The target was a DNA-binding NtrC family response regulator from Rhodobacterales, possibly a single domain of it.

Target sequence: MSNIKSILLVEDDPGVRAMIVDFLSPAAYKVTEVDSVSAALEELETDQSFDAVILDFWLGKEHAVSIVDSIRLHLIGTPVIMISGGNGKMDLEMTKAISDVSGAFVFLQKPFRKADLLDVVASAIG

Starting minibinder sequence: GEEEEEGEEAEEEYEITLPLYQYVDYKLNKALDKVKILEEEKEEGEGDEEEIEEEISKLAKNVRKALKVLFKLQDKMKIYQKLIQ

Predicted structure:
Amino acid sequence: MSNIKSILLVEDDPGVRAMIVDFLSPAAYKVTEVDSVSAALEELETDQSFDAVILDFWLGKEHAVSIVDSIRLHLIGTPVIMISGGNGKMDLEMTKAISDVSGAFVFLQKPFRKADLLDVVASAIG
Amino acid sequence: GEEEEEGEEAEEEYEITLPLYQYVDYKLNKALDKVKILEEEKEEGEGDEEEIEEEISKLAKNVRKALKVLFKLQDKMKIYQKLIQ
Repeated sequence: MSNIKSILLVEDDPGVRAMIVDFLSPAAYKVTEVDSVSAALEELETDQSFDAVILDFWLGKEHAVSIVDSIRLHLIGTPVIMISGGNGKMDLEMTKAISDVSGAFVFLQKPFRKADLLDVVASAIG
Repeated sequence: GEEEEEGEEAEEEYEITLPLYQYVDYKLNKALDKVKILEEEKEEGEGDEEEIEEEISKLAKNVRKALKVLFKLQDKMKIYQKLIQ
């Protein structure tokens, strides 16, 4: 438990979610998957701790950037890795700027390579 | 036609943009409140002045970032409102 790094993955697209889990598999992380803001908030209320959170900026048509505040309340010091490919309406520069204002550790633009995800997660966890 | 499609798209974009504007505005005001508290602590001689000034500097940078975002979101909402009308 203390030696296995735990990641909360918040992603509503099952294909993207499965791809991310597959990309992370070489690192032997424990990945908890949720597909909505409400499910993520429920996980944050458990006694389970996480070493990092991977958060899709857009969960459907809703933004999830405000979850970063909830994470800071419940998981003090846990880095948030924001991911986004955009929603077709707002450009990625604006999405990244809002992510920066939220206090996210880093912003990772979709599509990303396996190595990019692994590097970002390793940097976040330390 | 094309004008009706623009209005419907602008309404969708306004509905997406407004909550983000409200969120960034909230973060801006939180940062400004923190700066106000820290400036009062510095003026009263509480705590380490150098650490307080460093934190104020970090918050000022964050305030400038939030303001830039708010202006851009505000401009987008004005454009969307014209297209909706």

All structures and effects on binding described here came from computation, not experiment.

The first design combined L20Y and K27M. The binder's Leu20 had packed against target Phe57, Trp58, His63, Met90 and Ile98, while its Lys27 paired with target Asp69 and touched Val101 and Ser102. Against the target, the substitutions made for a far worse predicted binder. No reliable pose emerged; a bulky, polar-tipped ring in a hydrophobic site or the missing charge could have been responsible.

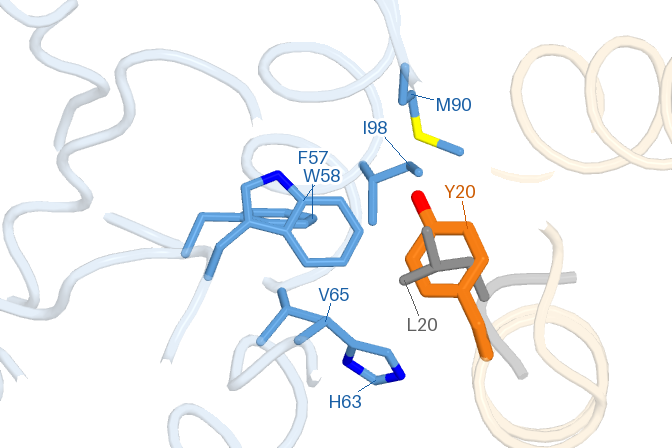
L20Y overlaid on the parent's pose near target Phe57, Trp58 and Ile98, with the old side chain gray, the new orange and target residues blue. Each close-up shows one of several predicted models, with close polar atoms joined by dashes; the text counts only contacts that most of the models share.

Next came E13I, V24A and E39Q. Glu13 had touched target Lys89 and Val24 target Ile98, while Glu39 had no stable contact. Introduced into the parent sequence, they produced a large loss in predicted binding. The binder could not be confidently placed, perhaps because alanine was too short to cover target Ile98.

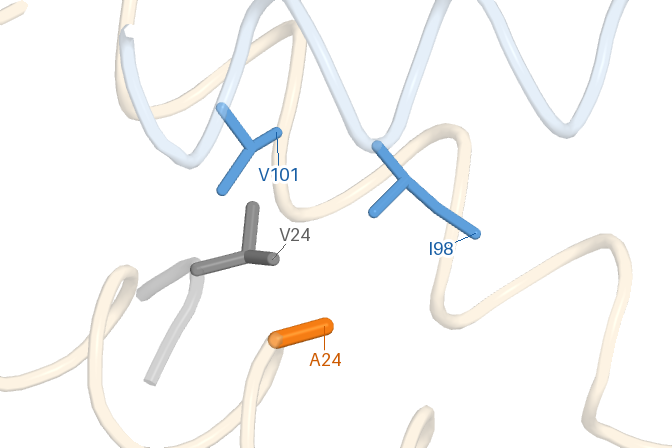
V24A beside target Ile98 and Val101.

E12D and L73H altered a salt bridge to target Lys89 and packing against target Met94, respectively. The model suggested that they left affinity far lower than before. The pose was uncertain, but aspartate has less reach than glutamate, and polar histidine probably suited methionine poorly.

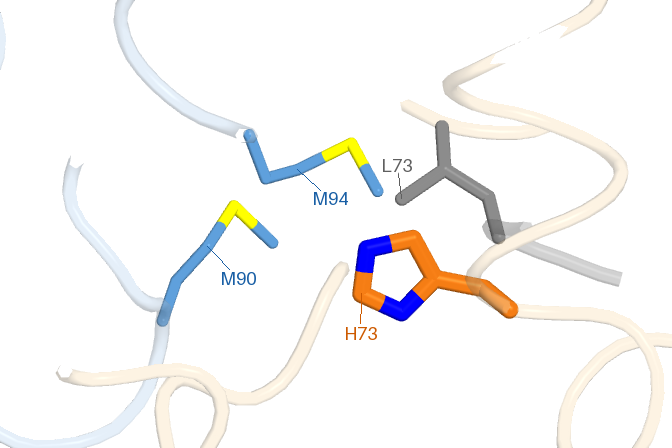
L73H overlaid on the parent's pose near target Met90 and Met94.

Y23M and A66Y followed. Tyr23 had lain across target Val65, Ser66, Asp69 and Ser102, and Ala66 against target Val101. The pair made for a much poorer binder in the prediction, with no dependable pose. Losing a broad ring and crowding a small residue's site were both plausible causes.

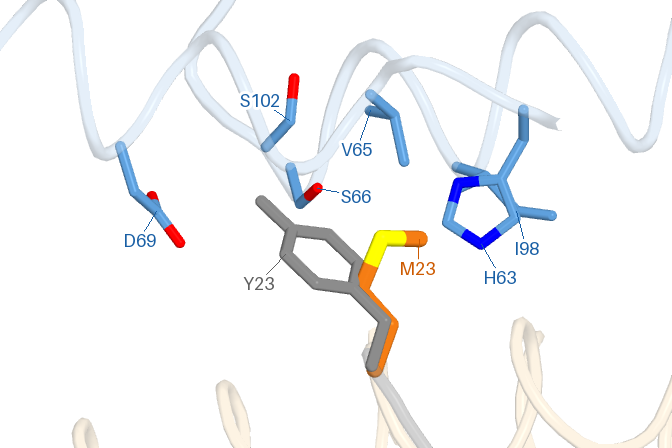
Y23M overlaid on the parent's pose near target Val65, Asp69 and Ser102.

Another design paired E12D with Y23T, changing the partner of target Lys89 and the ring over target Val65 and Asp69. In the parent sequence, these produced a steep loss in computed binding. No convincing complex formed, possibly because both shorter side chains fell short of their partners.

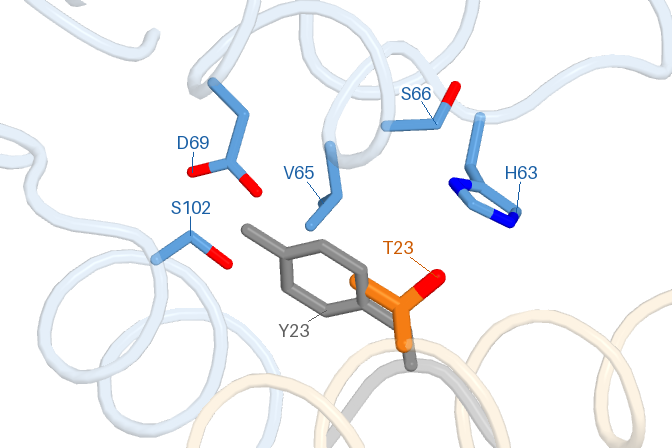
Y23T near target Val65, Asp69 and Ser102.

P19K and A66L replaced a proline that grazed target His63 and the alanine against target Val101. The model put affinity lower than before. Lys19 still only grazed the histidine. Leu66 kept the valine contact, but binder Leu20 lost target Trp58 and binder Lys27 lost target Val101. Despite new contacts with target Lys61 and Lys89, the extra bulk may have unsettled the fit.

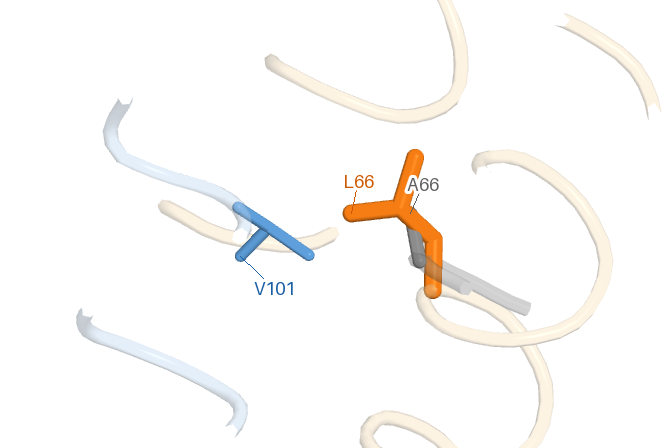
A66L against target Val101.

E13W, K65W and V69L enlarged residues that had touched target Lys89, Val101 (faintly) and Ala97, respectively. They made for a worse predicted binder. Trp13 reached target Trp58, Asn87 and Lys89, Trp65 met target Ala97, and Leu69 added target Ile98. However, binder Leu20 lost target Phe57 and Trp58, and binder Val24 lost target Ile98, suggesting that peripheral bulk displaced the central packing.

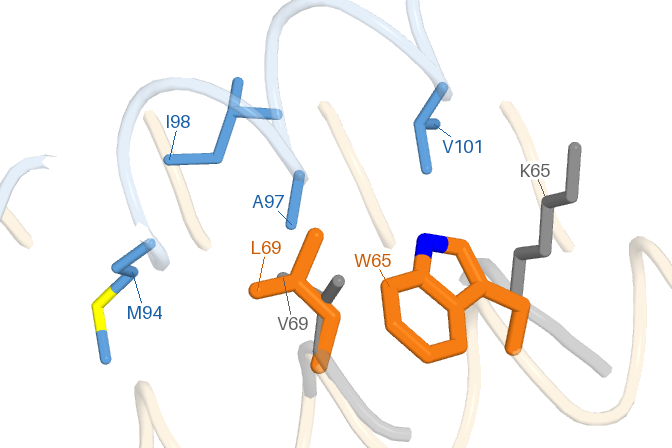
V69L and K65W near target Ala97, Ile98 and Val101.

The next design carried E13Q, I16F and L20F. Glu13 had touched target Lys89, Ile16 target Trp58 and Lys89, and Leu20 the hydrophobic patch around target Met90. Together the substitutions produced a large loss in modelled binding. No pose was trustworthy; two rings a helical turn apart may have overfilled the site.

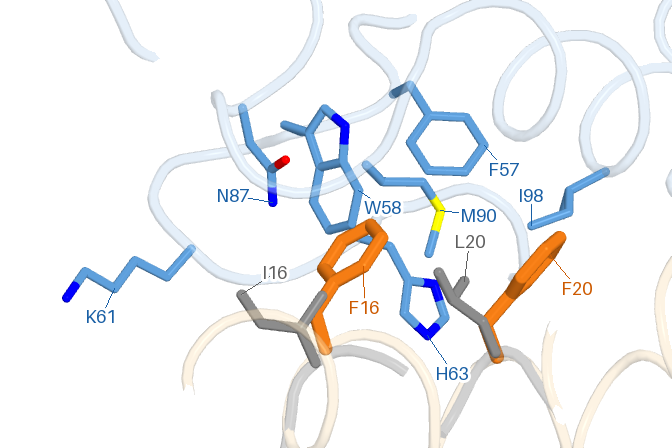
L20F and I16F overlaid on the parent's pose near target Phe57, Trp58 and Met90.

I16V and A66P changed the residues against target Trp58 and Lys89 and against target Val101. The model left affinity about where it was, and the parent sequence was kept. Val16 retained only the tryptophan, while Pro66 held the valine. New packing of binder Thr17 on target Met90 and binder Leu73 on target Ile98 may have compensated.

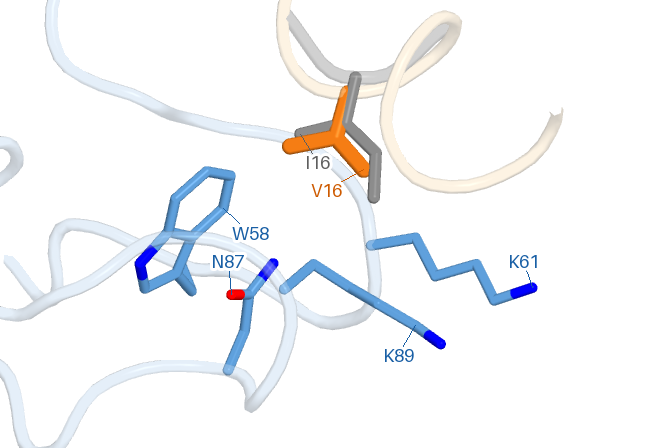
I16V near target Trp58 and Lys89.

G7I, E13I and V24I were then combined. Gly7 had no lasting contact, Glu13 touched target Lys89 and Val24 target Ile98. The result was a better predicted binder, which became the parent sequence. Neither Ile7 nor Ile13 engaged the target steadily, but Ile24 spanned target Ile98 and Val101, and binder Lys65 paired with target Asp100. The fuller hydrophobic cover was a plausible, though not isolated, cause.

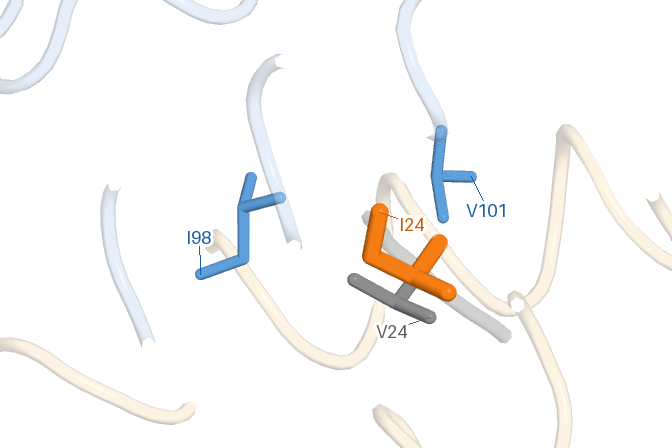
V24I against target Ile98 and Val101.

P19F and Y23F replaced the proline near target His63 and the tyrosine on target Val65, Asp69 and Ser102. In the new parent sequence, they produced a severe loss in predicted binding. Without a credible pose, the added ring and the removed hydroxyl could not be told apart as causes.

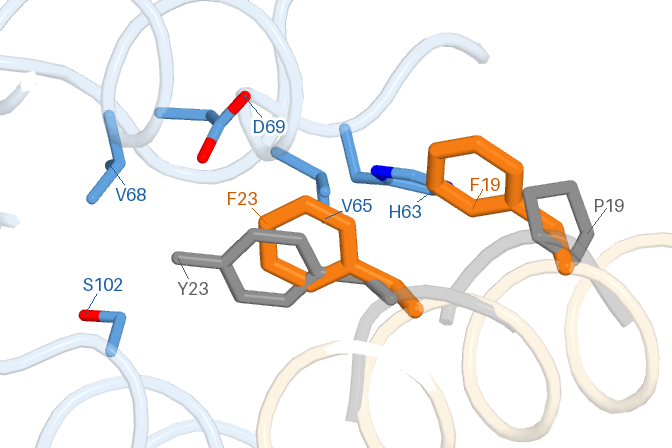
Y23F and P19F overlaid on the parent's pose near target His63, Val65 and Asp69.

E9P and I24T altered a glutamate that brushed target Lys89 and the isoleucine on target Ile98 and Val101. The model suggested far lower affinity. Pro9 made no stable contact, Thr24 only skimmed both partners, and binder Ile16 lost target Lys89. Small, polar threonine probably covered the patch poorly, and proline may have disturbed the helix.

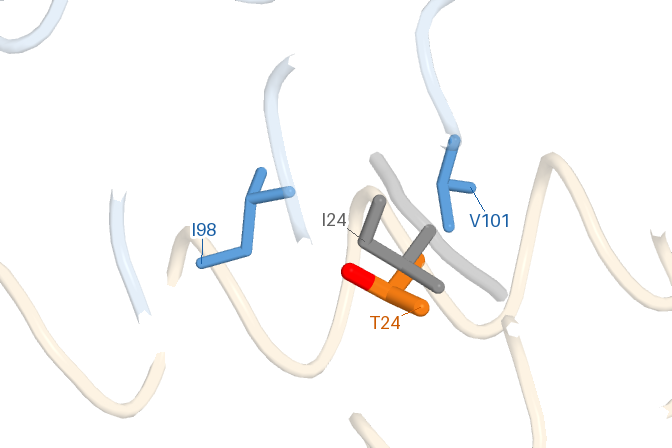
I24T beside target Ile98 and Val101.

P19S, K27M and L73I changed residues that had touched target His63 (lightly), Ser102 and Met94, respectively. They made for a far weaker computed binder. The pose was unresolved, leaving the cause unclear, though isoleucine's branching near the backbone may have fitted the methionine less well.

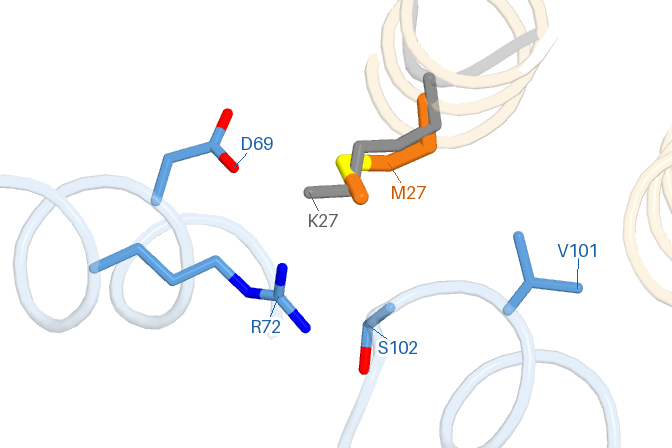
K27M near target Asp69, Val101 and Ser102.

L20M and A66L came next. Leu20 had packed on target Phe57, His63, Met90 and Ile98, while Ala66 only brushed target Val101. The substitutions produced a loss in predicted binding. Met20 added target Trp58 and Leu66 pressed on the valine, but binder Ile24, Lys27 and Lys65 lost target Val101, Ser102 and Asp100, respectively. Leucine at 66 again appeared to crowd its neighbours away.

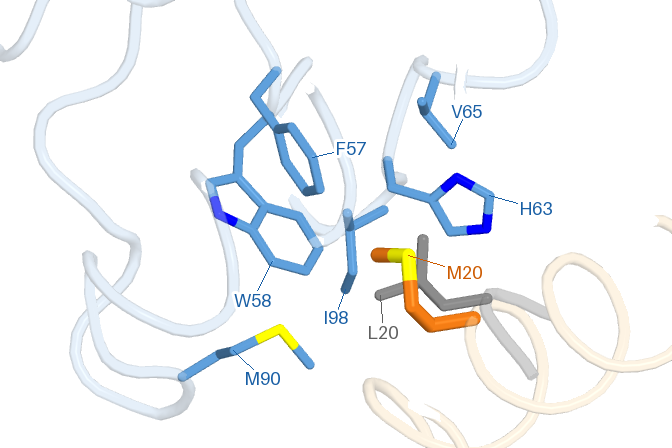
L20M among target Phe57, Trp58, His63, Met90 and Ile98.

E8K and P19E replaced a glutamate with no stable contact and the proline grazing target His63. The model suggested higher affinity than before, and both were carried forward. Lys8 stayed unengaged, while Glu19 packed against and hydrogen-bonded to target His63. Binder Leu20 gained target Val65 and binder Lys76 bonded to the target's Lys89 backbone, though the bridge to target Asp100 disappeared. Glutamate probably offered the histidine an acceptor, and removing proline may have steadied the helix.

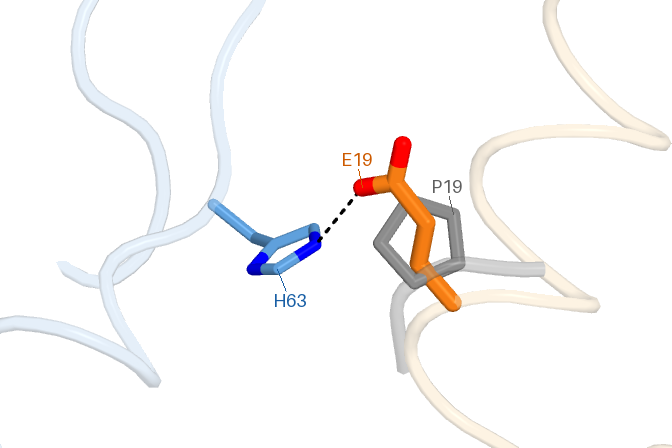
P19E beside target His63.

Y26R and N62L changed two residues with no persistent target contact. They made for a better predicted binder and joined the parent sequence. Arg26 formed a salt bridge with target Asp69, and Leu62 packed on target Val101. Each suited its partner chemically, so either or both could have contributed.

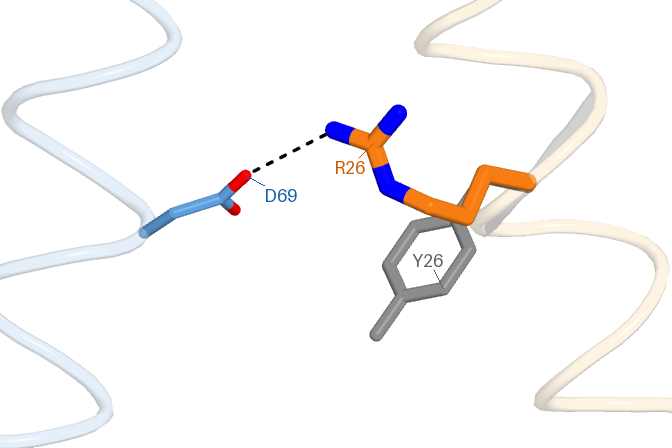
Y26R beside target Asp69.

Y23F and K27V followed. Tyr23 had packed on target Val65, Asp69 and Ser102 and hydrogen-bonded to the aspartate; Lys27 had paired with that aspartate and touched target Val101. The substitutions produced essentially no net change in predicted binding and were not kept. Phe23 retained the packing and added target Ile98, while Val27 held target Val101. With binder Arg26 still serving target Asp69, hydrophobic gains may have offset the lost polar bonds. This tolerance pointed toward P19F in the earlier loss, although the parent differed.

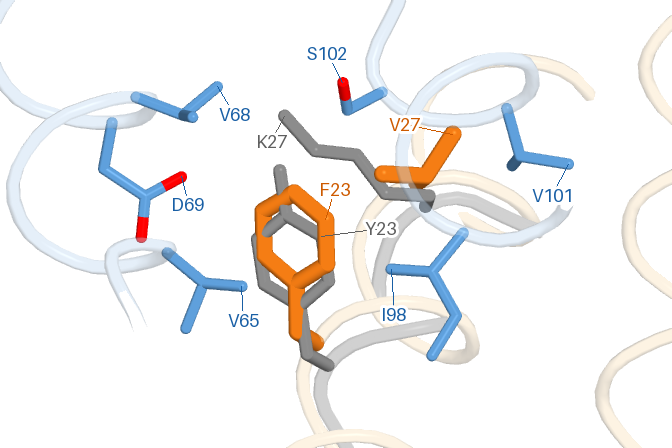
Y23F and K27V near target Val65, Asp69, Ile98 and Val101.

I24F, R26E and L73V altered packing on target Ile98 and Val101, the bridge to target Asp69, and packing on target Met94. The model put affinity far below the parent's. Val73 kept its partner, but Glu26 lost its contact, probably repelled by the aspartate. Phe24 added target Val65 while binder Leu20 lost target Val65 and Met90, suggesting crowding.

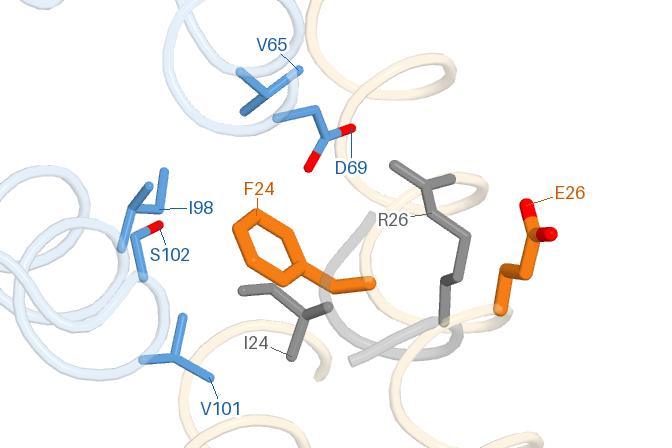
I24F and R26E near target Val65, Asp69, Ile98 and Val101.

I16Q, Y23L and V69M changed the residues on target Trp58 and Lys89, on target Val65, Asp69 and Ser102, and on target Ala97. They made for a far worse predicted binder, with no reliable pose. Polarity beside the tryptophan, loss of the ring and extra length at 69 were all possible causes.

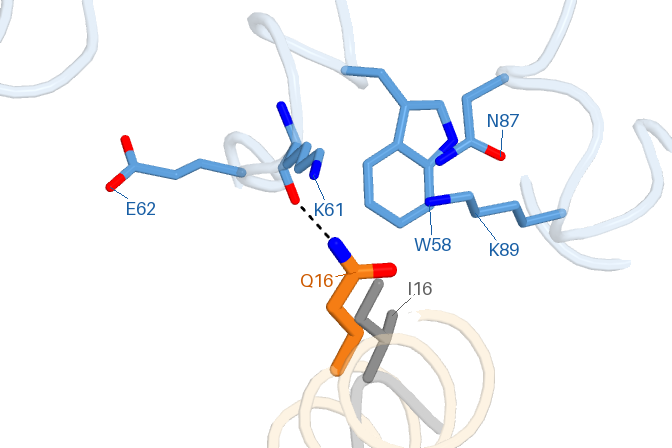
I16Q near target Trp58 and Lys89.

The best design overall carried G7I, E8K, E13I, P19E, V24I, Y26R and N62L. It had a confidently modelled interface and far better predicted binding than the start.

Final sequence: GEEEEEIKEAEEIYEITLELYQYIDRKLNKALDKVKILEEEKEEGEGDEEEIEEEISKLAKLVRKALKVLFKLQDKMKIYQKLIQ

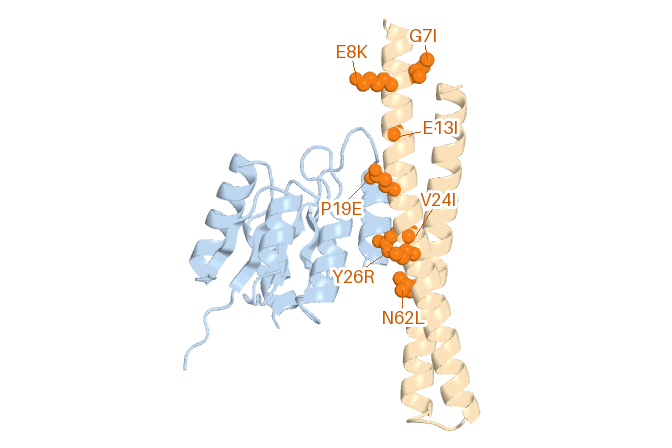
The final complex, with the target pale blue, the binder pale orange and side chains differing from the start as orange spheres.

The predictions favored medium-sized aliphatic side chains over the target's hydrophobic surface. On the binder's first helix, Ile16 covered target Trp58, Leu20 sat among target His63, Val65, Met90 and Ile98, and Ile24 spanned target Ile98 and Val101. Position 23 appeared to need an aromatic ring. On the second helix, Leu62, Val69 and Leu73 met target Val101, Ala97 and Met94, respectively.

Around this core, the predictions favored complementary polar groups: binder Glu19 for target His63, Arg26 and Lys27 for target Asp69, Glu12 and Lys76 for the side chain and backbone of target Lys89, and Lys72 for target Glu93. They disfavored designs with rings at binder positions 16, 20 or 24, a small or polar residue at 24, an acid at 26, bulk at 66 or 69, or replacement of Leu73. Since substitutions always came in groups, each preference remained an inference.